Biochemist: The target is Endonuclease V from Methanobacterium subterraneum.

Target sequence: MDNRAIAVVVVLQLGDLEILEKRTLPVELFFPYIPGFLGVREADAVISVLNTLEHDFDVLMVNGHGVMHPRGFGLACQVGVLCDVPTIGVAKRLIDGRYIKRATQRHHAIGEFQLITENNNELGAFFKGKYASVEHKMSLKNALDIVEMTSVFKTPEPIRQAYILETETFKQELRGN

Starting minibinder: KTFKVAAAPPNPYYPDDGDNSGMSEADQILEFLKRRFSDDDDDDDDEDDLEELEEIIKEVFKSR

Modelled complex:
């Protein structure tokens, strides 16, 4: 009982943000929690629910860090590499423990953003209250385009719709008990 | 040719994380949502976040 969870996934069309597919999957998290290795259990859950999809997709957004994670390889990287899909991480804050630099840059769709680097390596960007990072098979320029094109609210619409689905599933579980 | 974006929350949720039997269903749902928006941050005063939360609440309760 303490190890069960519900994984969700949504697939949206980029231009009009039409929802093409929604899936939920009850899962059990058998892998032990290891401090500093937070993404191992969650990666398995994400991969499992992705395998229930009938639609393909061109990019995966994950609410969490990948290359900006203190270990340089967070959940977004793990899922992107294991599934071999282009992946973007989006989060509201950085996880402490890294030396990074910020530089103001311009993007044709966003305007000004803070480029985030470590030792001259581009890790991602901060703009409009959120961090976007490139995790696998994705350029930063394209990631910023996709994040901006999906940001009706601060939270990109694919992630926002996943939260709605998750909450609807929680609501249904409350009623089933 | 359409470009498709998938999203999955990185932290699948679990049933025991809302064992507040004294709360109404609506309050339990609101508490669940607030944890997603308040998870380890301090932007509770951000009007954009409050507006976004309100819209999610409307969507969730619309599906009754």
């Amino acid at each position: 009982m303490d190890n069960r969870a519900i994984a969700v996934v949504v697939v949206l069309q980029l231009g009009d943000l039409e929802i093409l597919e929604k899936r939920t999957l009850p899962v059990e998290l058998f892998f032990p929690y290891i401090p500093g290795f937070l993404g191992v259990r969650e990666a398995d859950a994400v991969i499992s629910v992705l395998n229930t999809l009938e639609h393909d997709f061109d990019v995966l957004m994950v609410n969490g860090h990948g290359v900006m994670h203190p270990r340089g390889f967070g959940l977004a990287c793990q899922v992107g590499v294991l599934c071999d899909v282009p992946t973007i991480g989006v989060a509201k804050r950085l996880i402490d423990g890294r030396y990074i630099k910020r530089a103001t840059q311009r993007h044709h769709a966003i305007g000004e953003f803070q480029l985030i680097t470590e030792n001259n390596n581009e890790l991602g960007a901060f703009f409009k209250g959120k961090y976007a990072s490139v995790e696998h098979k994705m350029s930063l320029k394209n990631a910023l385009d996709i994040v901006e094109m999906t940001s009706v609210f601060k939270t990109p619409e694919p992630i926002r719709q996943a939260y709605i689905l998750e909450t609807e599933t929680f609501k249904q579980e409350l009623r089933g008990n | 040719k359409t470009f498709k974006v998938a999203a999955a929350p990185p932290n699948p949720y679990y049933p025991d994380d809302g064992d507040n039997s004294g709360m109404s269903e609506a309050d339990q749902i609101l508490e669940f949502l607030k944890r997603r928006f308040s998870d380890d941050d301090d932007d509770d005063d951000d009007e954009d976040d409050l507006e976004e939360l309100e819209e999610i609440i409307k969507e969730v309760f619309k599906s009754r």

All structures and binding outcomes here come from computation rather than experiment.

Binder Ala7 shares a backbone hydrogen bond with target Val10 and rests against Pro158 and Ile159. Which way does affinity move with A7G?

Structural biologist: Upward, in the prediction, so this becomes the working design. Gly7 keeps the backbone bond but gives up the packing. Binder Ala8 gains a backbone bond to target Asn63 while leaving Val9 and Val46. Removing the methyl group may let the strand settle into a tight space.

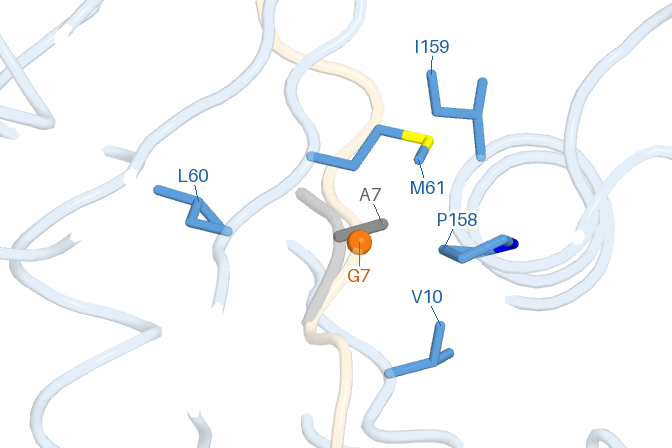
A7G, with the old side chain gray, the new orange, and target residues including Val10, Pro158 and Ile159 blue. Dashes in these pictures mark polar contacts in a single prediction; only those that persist from model to model count as bonds in the text.

Biochemist: Binder Phe3 touches target Leu14 and Ile146, Glu25 pairs with Arg175, Asp40 meets Arg93, and Ile56 lies against Arg160 and Ile164. How would you rate F3H, E25D, D40N and I56P together?

Structural biologist: Very harmful, most likely. No reliable bound arrangement is predicted. Proline could disrupt the binder's second helix, but the changes cannot be judged separately.

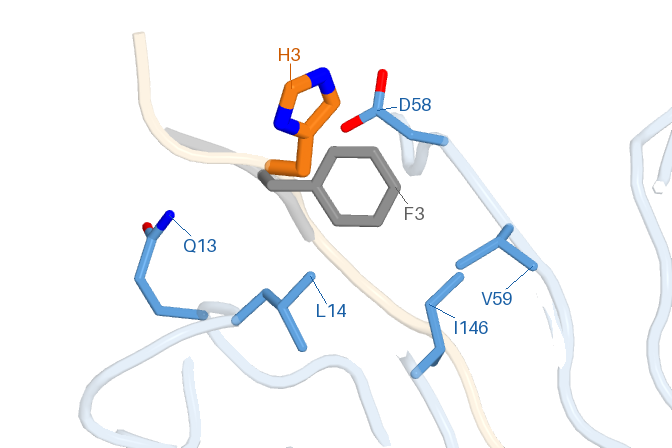
F3H near target Leu14, Asp58, Val59 and Ile146.

Biochemist: In the binder's first helix, Ile29 contacts target Phe170, Lys171 and Leu174. Is I29L an improvement on the working design?

Structural biologist: No, it's predicted to be a large step backward. The leucine finds no stable contact, and binder Asp46 loses its salt bridge to target Lys154. Both side chains are hydrophobic, so their different branching probably matters here.

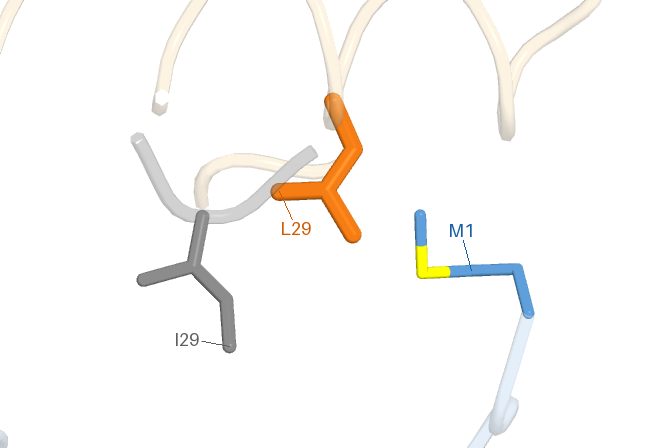
I29L and target Met1, with the old binder superimposed on the new pose.

Biochemist: Nearby, binder Phe32 lies against target Glu166, Thr167 and Phe170. Where does F32Y take affinity?

Structural biologist: Sharply downward, by computation, and the binder cannot be placed with confidence. Tyrosine adds only a hydroxyl, which suggests the site lacks either room or a hydrogen-bonding partner for it.

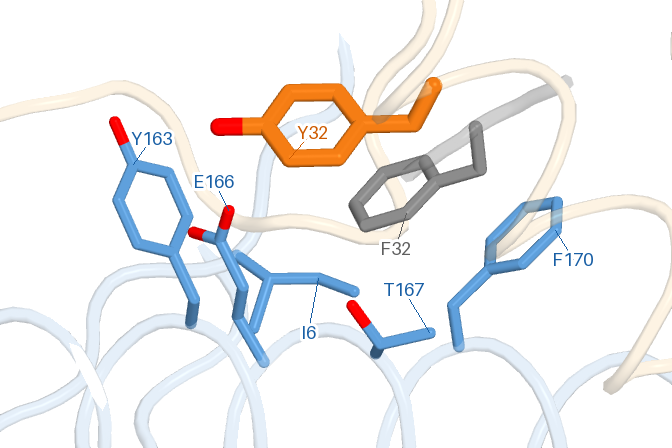
F32Y overlaid on the earlier design's pose, near target Glu166, Thr167 and Phe170.

Biochemist: Rate F3Y, E25T, F32M and R36K. Binder Phe3, Glu25 and Phe32 touch target Leu14, Arg175 and Phe170 respectively, and Arg36 forms a salt bridge with Glu166.

Structural biologist: Severely harmful is the prediction, with no dependable complex to inspect. Aromatic packing and charge pairing could both suffer, though I can't single out a cause.

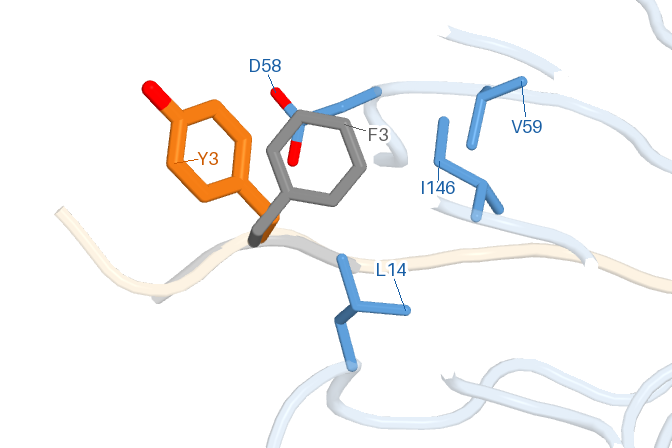
F3Y beside target Leu14, Asp58, Val59 and Ile146.

Biochemist: Binder Val5 touches target Leu14, Met61 and Pro158, Phe32 meets Phe170, Glu55 meets Phe153, and Phe61 grazes Lys171. Is the mutant with V5I, F32L, E55D and F61S an improvement?

Structural biologist: No, predicted binding falls far back, and the binder's position is unresolved. Losing the Phe32 ring is one possible reason among several.

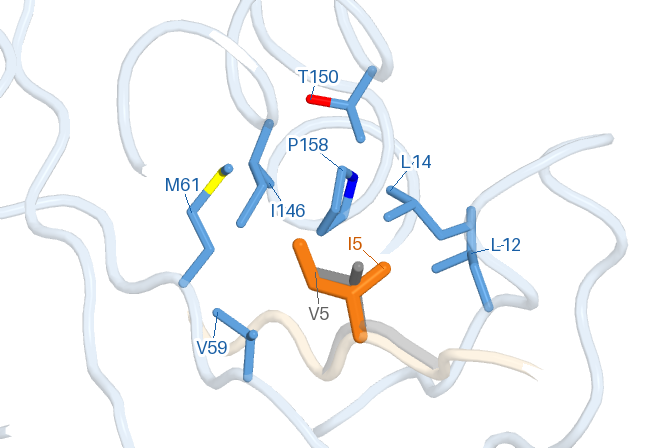
V5I among target Leu12, Leu14, Met61 and Pro158.

Biochemist: Binder Tyr14 hydrogen-bonds to target Arg41, Phe37 contacts Lys92 and Tyr163, Glu55 touches Phe153, and Asp42 has no regular partner. Which way does affinity go with Y14S, F37A, D42N and E55D?

Structural biologist: Steeply downward, as modelled, without a trustworthy pose. Trimming aromatic side chains may remove useful packing.

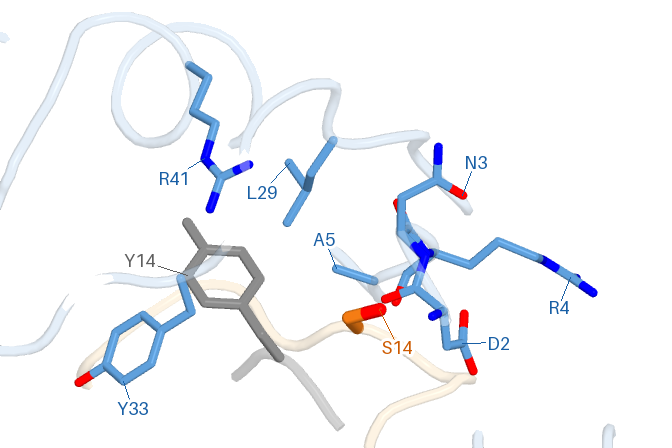
Y14S placed on the earlier design's pose, near target Leu29, Tyr33 and Arg41.

Biochemist: Binder Ala8 makes backbone bonds to target Met61 and Asn63, Pro10 touches Val62 and Asn63, Asn11 brushes Leu75, and Ser38 makes no lasting contact. How do A8G, P10I, N11E and S38T rate?

Structural biologist: Beneficial, the prediction says, and all join the working design. Ile10 reaches target Val62, Leu75, Ala76 and Val79, while Gly8 keeps the bond to Met61. Glu11 sits near the like-charged target Glu42, and Thr38 stays unengaged. Broader hydrophobic packing may outweigh that repulsion, but no change is isolated.

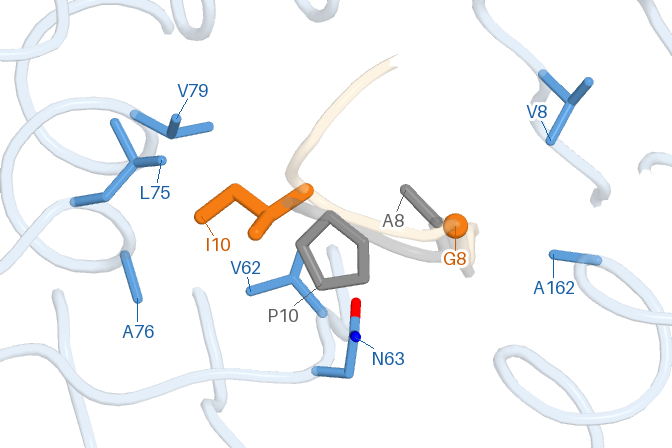
P10I and A8G near target Val62, Asn63, Leu75 and Val79.

Biochemist: Binder Pro9 rests on target Val8, Ala162 and Tyr163, Glu51 has no settled contact, and Arg64 skims Arg175. Do P9T, E51A and R64D improve on the working design?

Structural biologist: Yes, a predicted improvement, and all are carried forward. Unlike proline, Thr9 has a backbone NH, and it bonds to the backbone of target Val8. It also hydrogen-bonds to Glu166. Asp64 forms salt bridges with target Lys171 and Arg175, while Ala51 stays unengaged. Binder Ile10 shifts from target Val62 and Leu75 toward Ala7, Leu29 and Ala45. Better strand pairing and charge matching could both contribute.

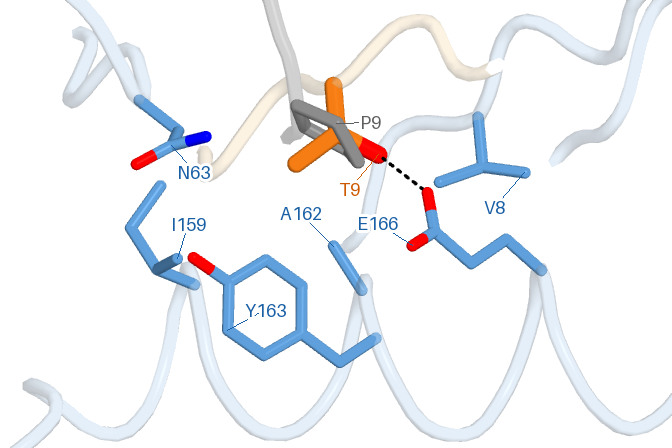
P9T beside target Val8, Ala162, Tyr163 and Glu166.

Biochemist: Binder Glu11 now lies near target Glu166, Glu52 hydrogen-bonds to Thr155 and touches Phe153 and Arg160, and Glu59 meets Ile164. Where does affinity move with E11K, E52L and E59R?

Structural biologist: Far downward, by prediction. Lys11 and Arg59 keep those neighbours. Leu52 contacts target Arg160 and Tyr163 but loses Phe153 and the bonds to Thr155. That loss may outweigh any relief of repulsion at binder position 11.

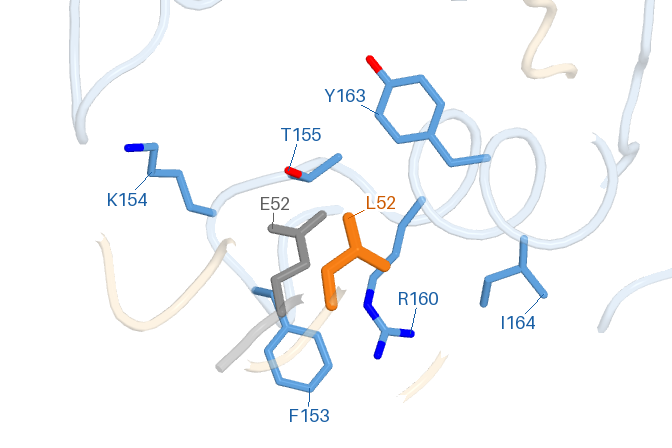
E52L near target Phe153, Thr155, Arg160 and Tyr163.

Biochemist: Rate T9V, P12E, D16N and I29L. Binder Thr9 bonds to target Glu166, Pro12 lightly touches Arg4, Ala5 and Leu29, Asp16 meets Met1, and Ile29 contacts Lys171 and Leu174.

Structural biologist: Harmful, according to the prediction. Val9 gains target Ile159 but loses the Glu166 bond, Glu12 approaches target Glu42, and Asn16 disengages. Binder Leu29 does find partners this time, in target Thr167, Phe170 and Lys171. The missing hydroxyl and new repulsion are plausible costs.

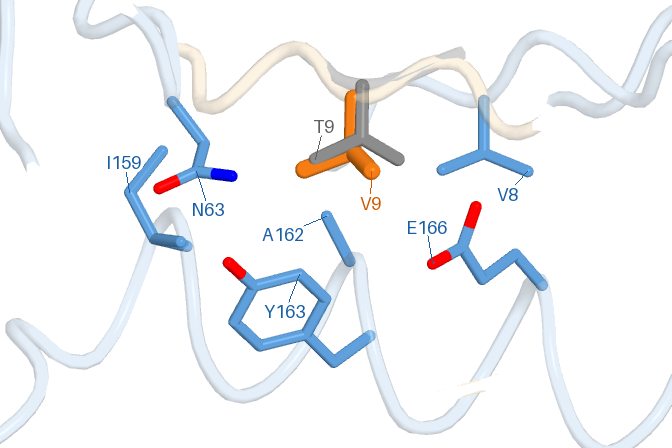
T9V near target Val8, Ile159, Tyr163 and Glu166.

Biochemist: Binder Gly7 bonds to the backbone of target Val10, Asp40 grazes Arg93, Asp45 brushes Gly129 and Lys154, and Asp49 pairs with Lys92 and Lys154. Is the G7K, D40V, D45K and D49E mutant an improvement?

Structural biologist: No, it's a major computed setback. Lys7 presses against target Asn63, Pro158, Ile159 and Ala162, while nearby strand residues lose contacts. Val40 touches target Arg93, Lys45 has no stable partner, and Glu49 keeps only Lys92. Strand crowding and poorer charge matching may both be involved.

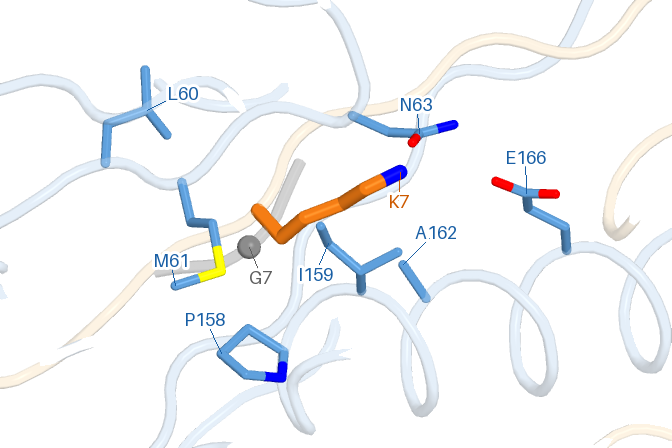
G7K among target Asn63, Pro158, Ile159 and Ala162.

Biochemist: Binder Thr9 touches target Ala162 and Tyr163, Ile10 sits by Ala45 and Val46, Gln28 meets Leu174, and Phe32 covers Glu166, Thr167 and Phe170. Which direction does affinity take with T9S, I10W, Q28Y and F32N?

Structural biologist: Strongly downward, as computed. Trp10 adds target Ala5 and Tyr28 retains Leu174, but Ser9 loses Ala162 and Asn32 holds only Phe170. Reduced packing by the smaller residues is a possible cause, as is tryptophan's bulk.

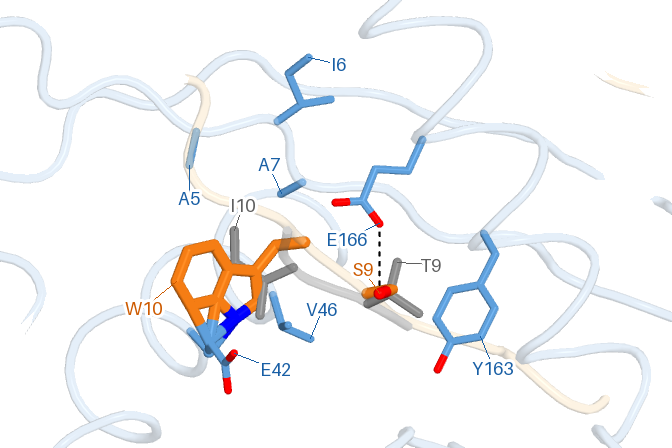
I10W and T9S near target Ala5, Ala7, Val46 and Tyr163.

Biochemist: Binder Lys4 forms a salt bridge with target Asp56, lies against Leu20 and Phe57, and makes backbone bonds to Asp58 and Val59. How does K4R rate?

Structural biologist: Neutral, most likely, for predicted binding, so Lys4 stays. Arginine reproduces those contacts, presumably because either long, positive side chain suits the site.

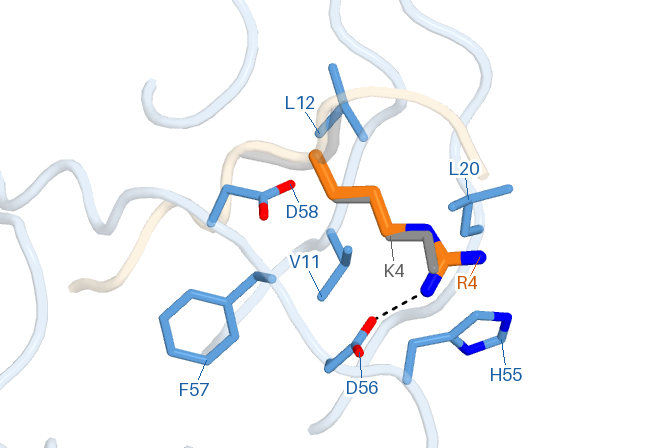
K4R beside target Leu20, Asp56 and Phe57.

Biochemist: Binder Lys1 has no consistent partner, Leu33 just reaches target Thr167, and Arg36 touches Tyr163 and pairs with Glu166. Are K1H, L33V and R36L an improvement?

Structural biologist: No, a predicted step backward. His1 hydrogen-bonds to target Asp58 and Val33 settles against Thr167. Leu36 touches target Tyr163 and Glu166 but cannot form the salt bridge, which may be worth more than those gains.

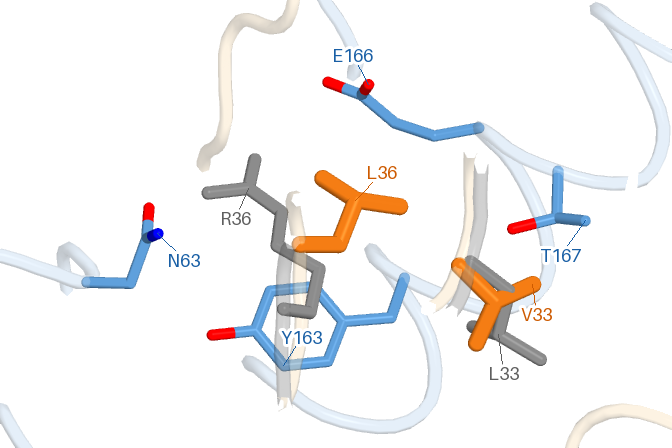
R36L and L33V near target Tyr163, Glu166 and Thr167.

Biochemist: Binder Asp48 makes only glancing contact with target Lys154. Where does D48E move affinity?

Structural biologist: Essentially nowhere in the prediction, and the working design keeps Asp48. The longer glutamate rests against that lysine without forming a salt bridge, which apparently adds little.

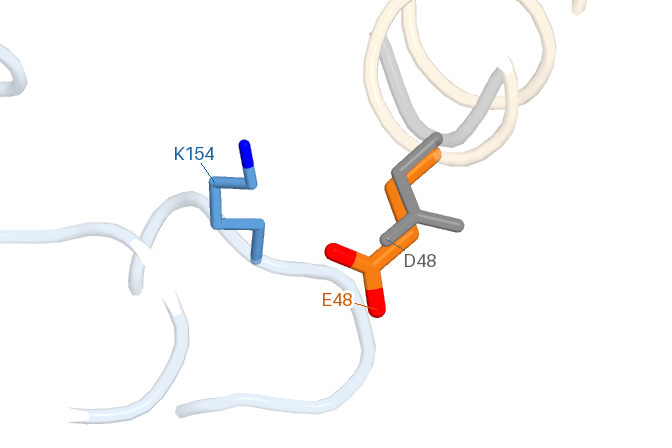
D48E beside target Lys154.

Biochemist: Rate A6S, E25A, F32I and D45R. Binder Ala6 touches target Phe57, Glu25 pairs with Arg175, Phe32 meets Thr167 and Phe170, and Asp45 skims Lys154.

Structural biologist: Very harmful, as modelled, with no convincing placement of the binder. This fits a preference for phenylalanine at position 32, though removing acidic groups near positive target residues could also hurt.

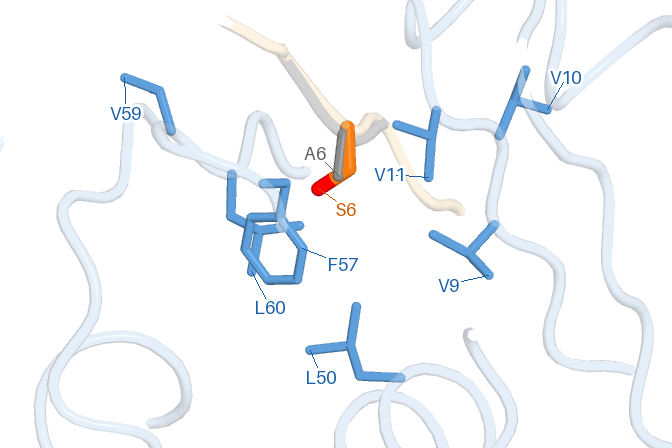
A6S near target Val9, Phe57, Val59 and Leu60.

Biochemist: Binder Asp39 pairs with target Arg93, Ile56 contacts Arg160, Tyr163 and Ile164, and Val60 lies along Thr167, Glu168 and Lys171. Do D39L, I56N and V60Y improve binding?

Structural biologist: No, it's expected to be far weaker, and no reliable complex emerges. A lost salt bridge, a polar group at a packing site and extra bulk could each play a part.

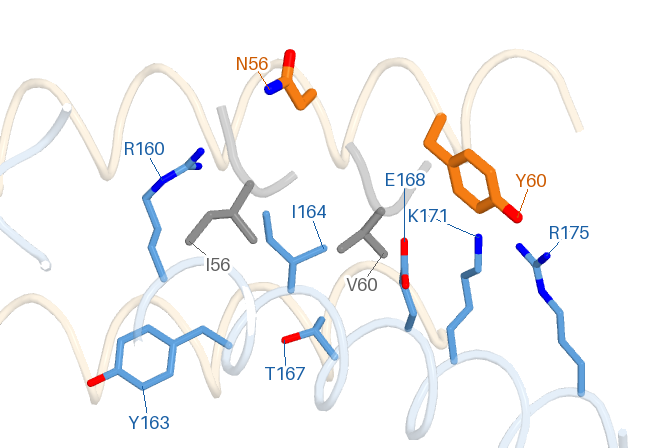
V60Y and I56N superimposed on the earlier design's pose, near target Arg160, Ile164, Thr167 and Lys171.

Biochemist: Which design is best overall?

Structural biologist: The one carrying A7G, A8G, P9T, P10I, N11E, S38T, E51A and R64D. It is predicted to bind far better than the start, with a confidently modelled interface.

Final sequence: KTFKVAGGTIEPYYPDDGDNSGMSEADQILEFLKRRFTDDDDDDDDEDDLAELEEIIKEVFKSD

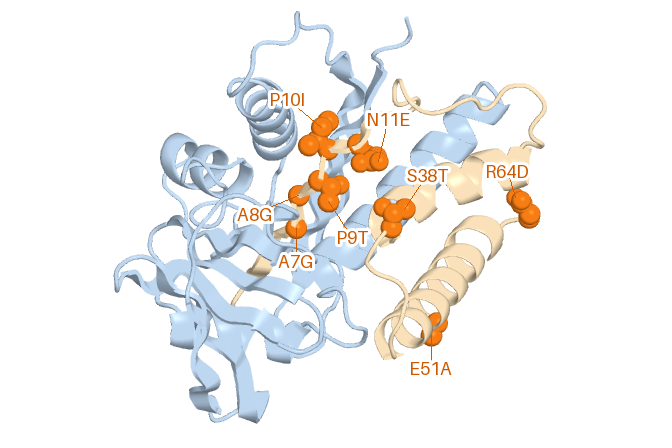
The final complex, with the target pale blue, the binder pale orange, and side chains differing from the start as orange spheres.

Biochemist: What does this target want from a binder?

Structural biologist: The predictions favor a strand that pairs with the target's backbone, with binder Phe3, Val5 and Ala6 supplying hydrophobic packing and lysine or arginine at position 4 facing target Asp56. Glycine at position 7 helps on its own. Gly8, the hydrogen-bonding Thr9 and the hydrophobic Ile10 are supported only as parts of combinations.

Along the target's C-terminal helix, they favor binder Ile29 and Phe32, where even conservative single changes are costly, and probably the aliphatic Ile56 and Val60. Around these, the favored design matches charges: binder Arg36 with target Glu166, Glu25 and Asp64 with Arg175, Asp39 with Arg93, and Asp49 with Lys92 and Lys154. Binder Glu52 adds hydrogen bonding to target Thr155.

The predictions argue against replacing Ile29 or Phe32. More tentatively, since those changes come in groups, they discourage bulk at position 7, proline or a polar residue at 56, and trading salt bridges or hydrogen bonds for hydrophobic contact alone.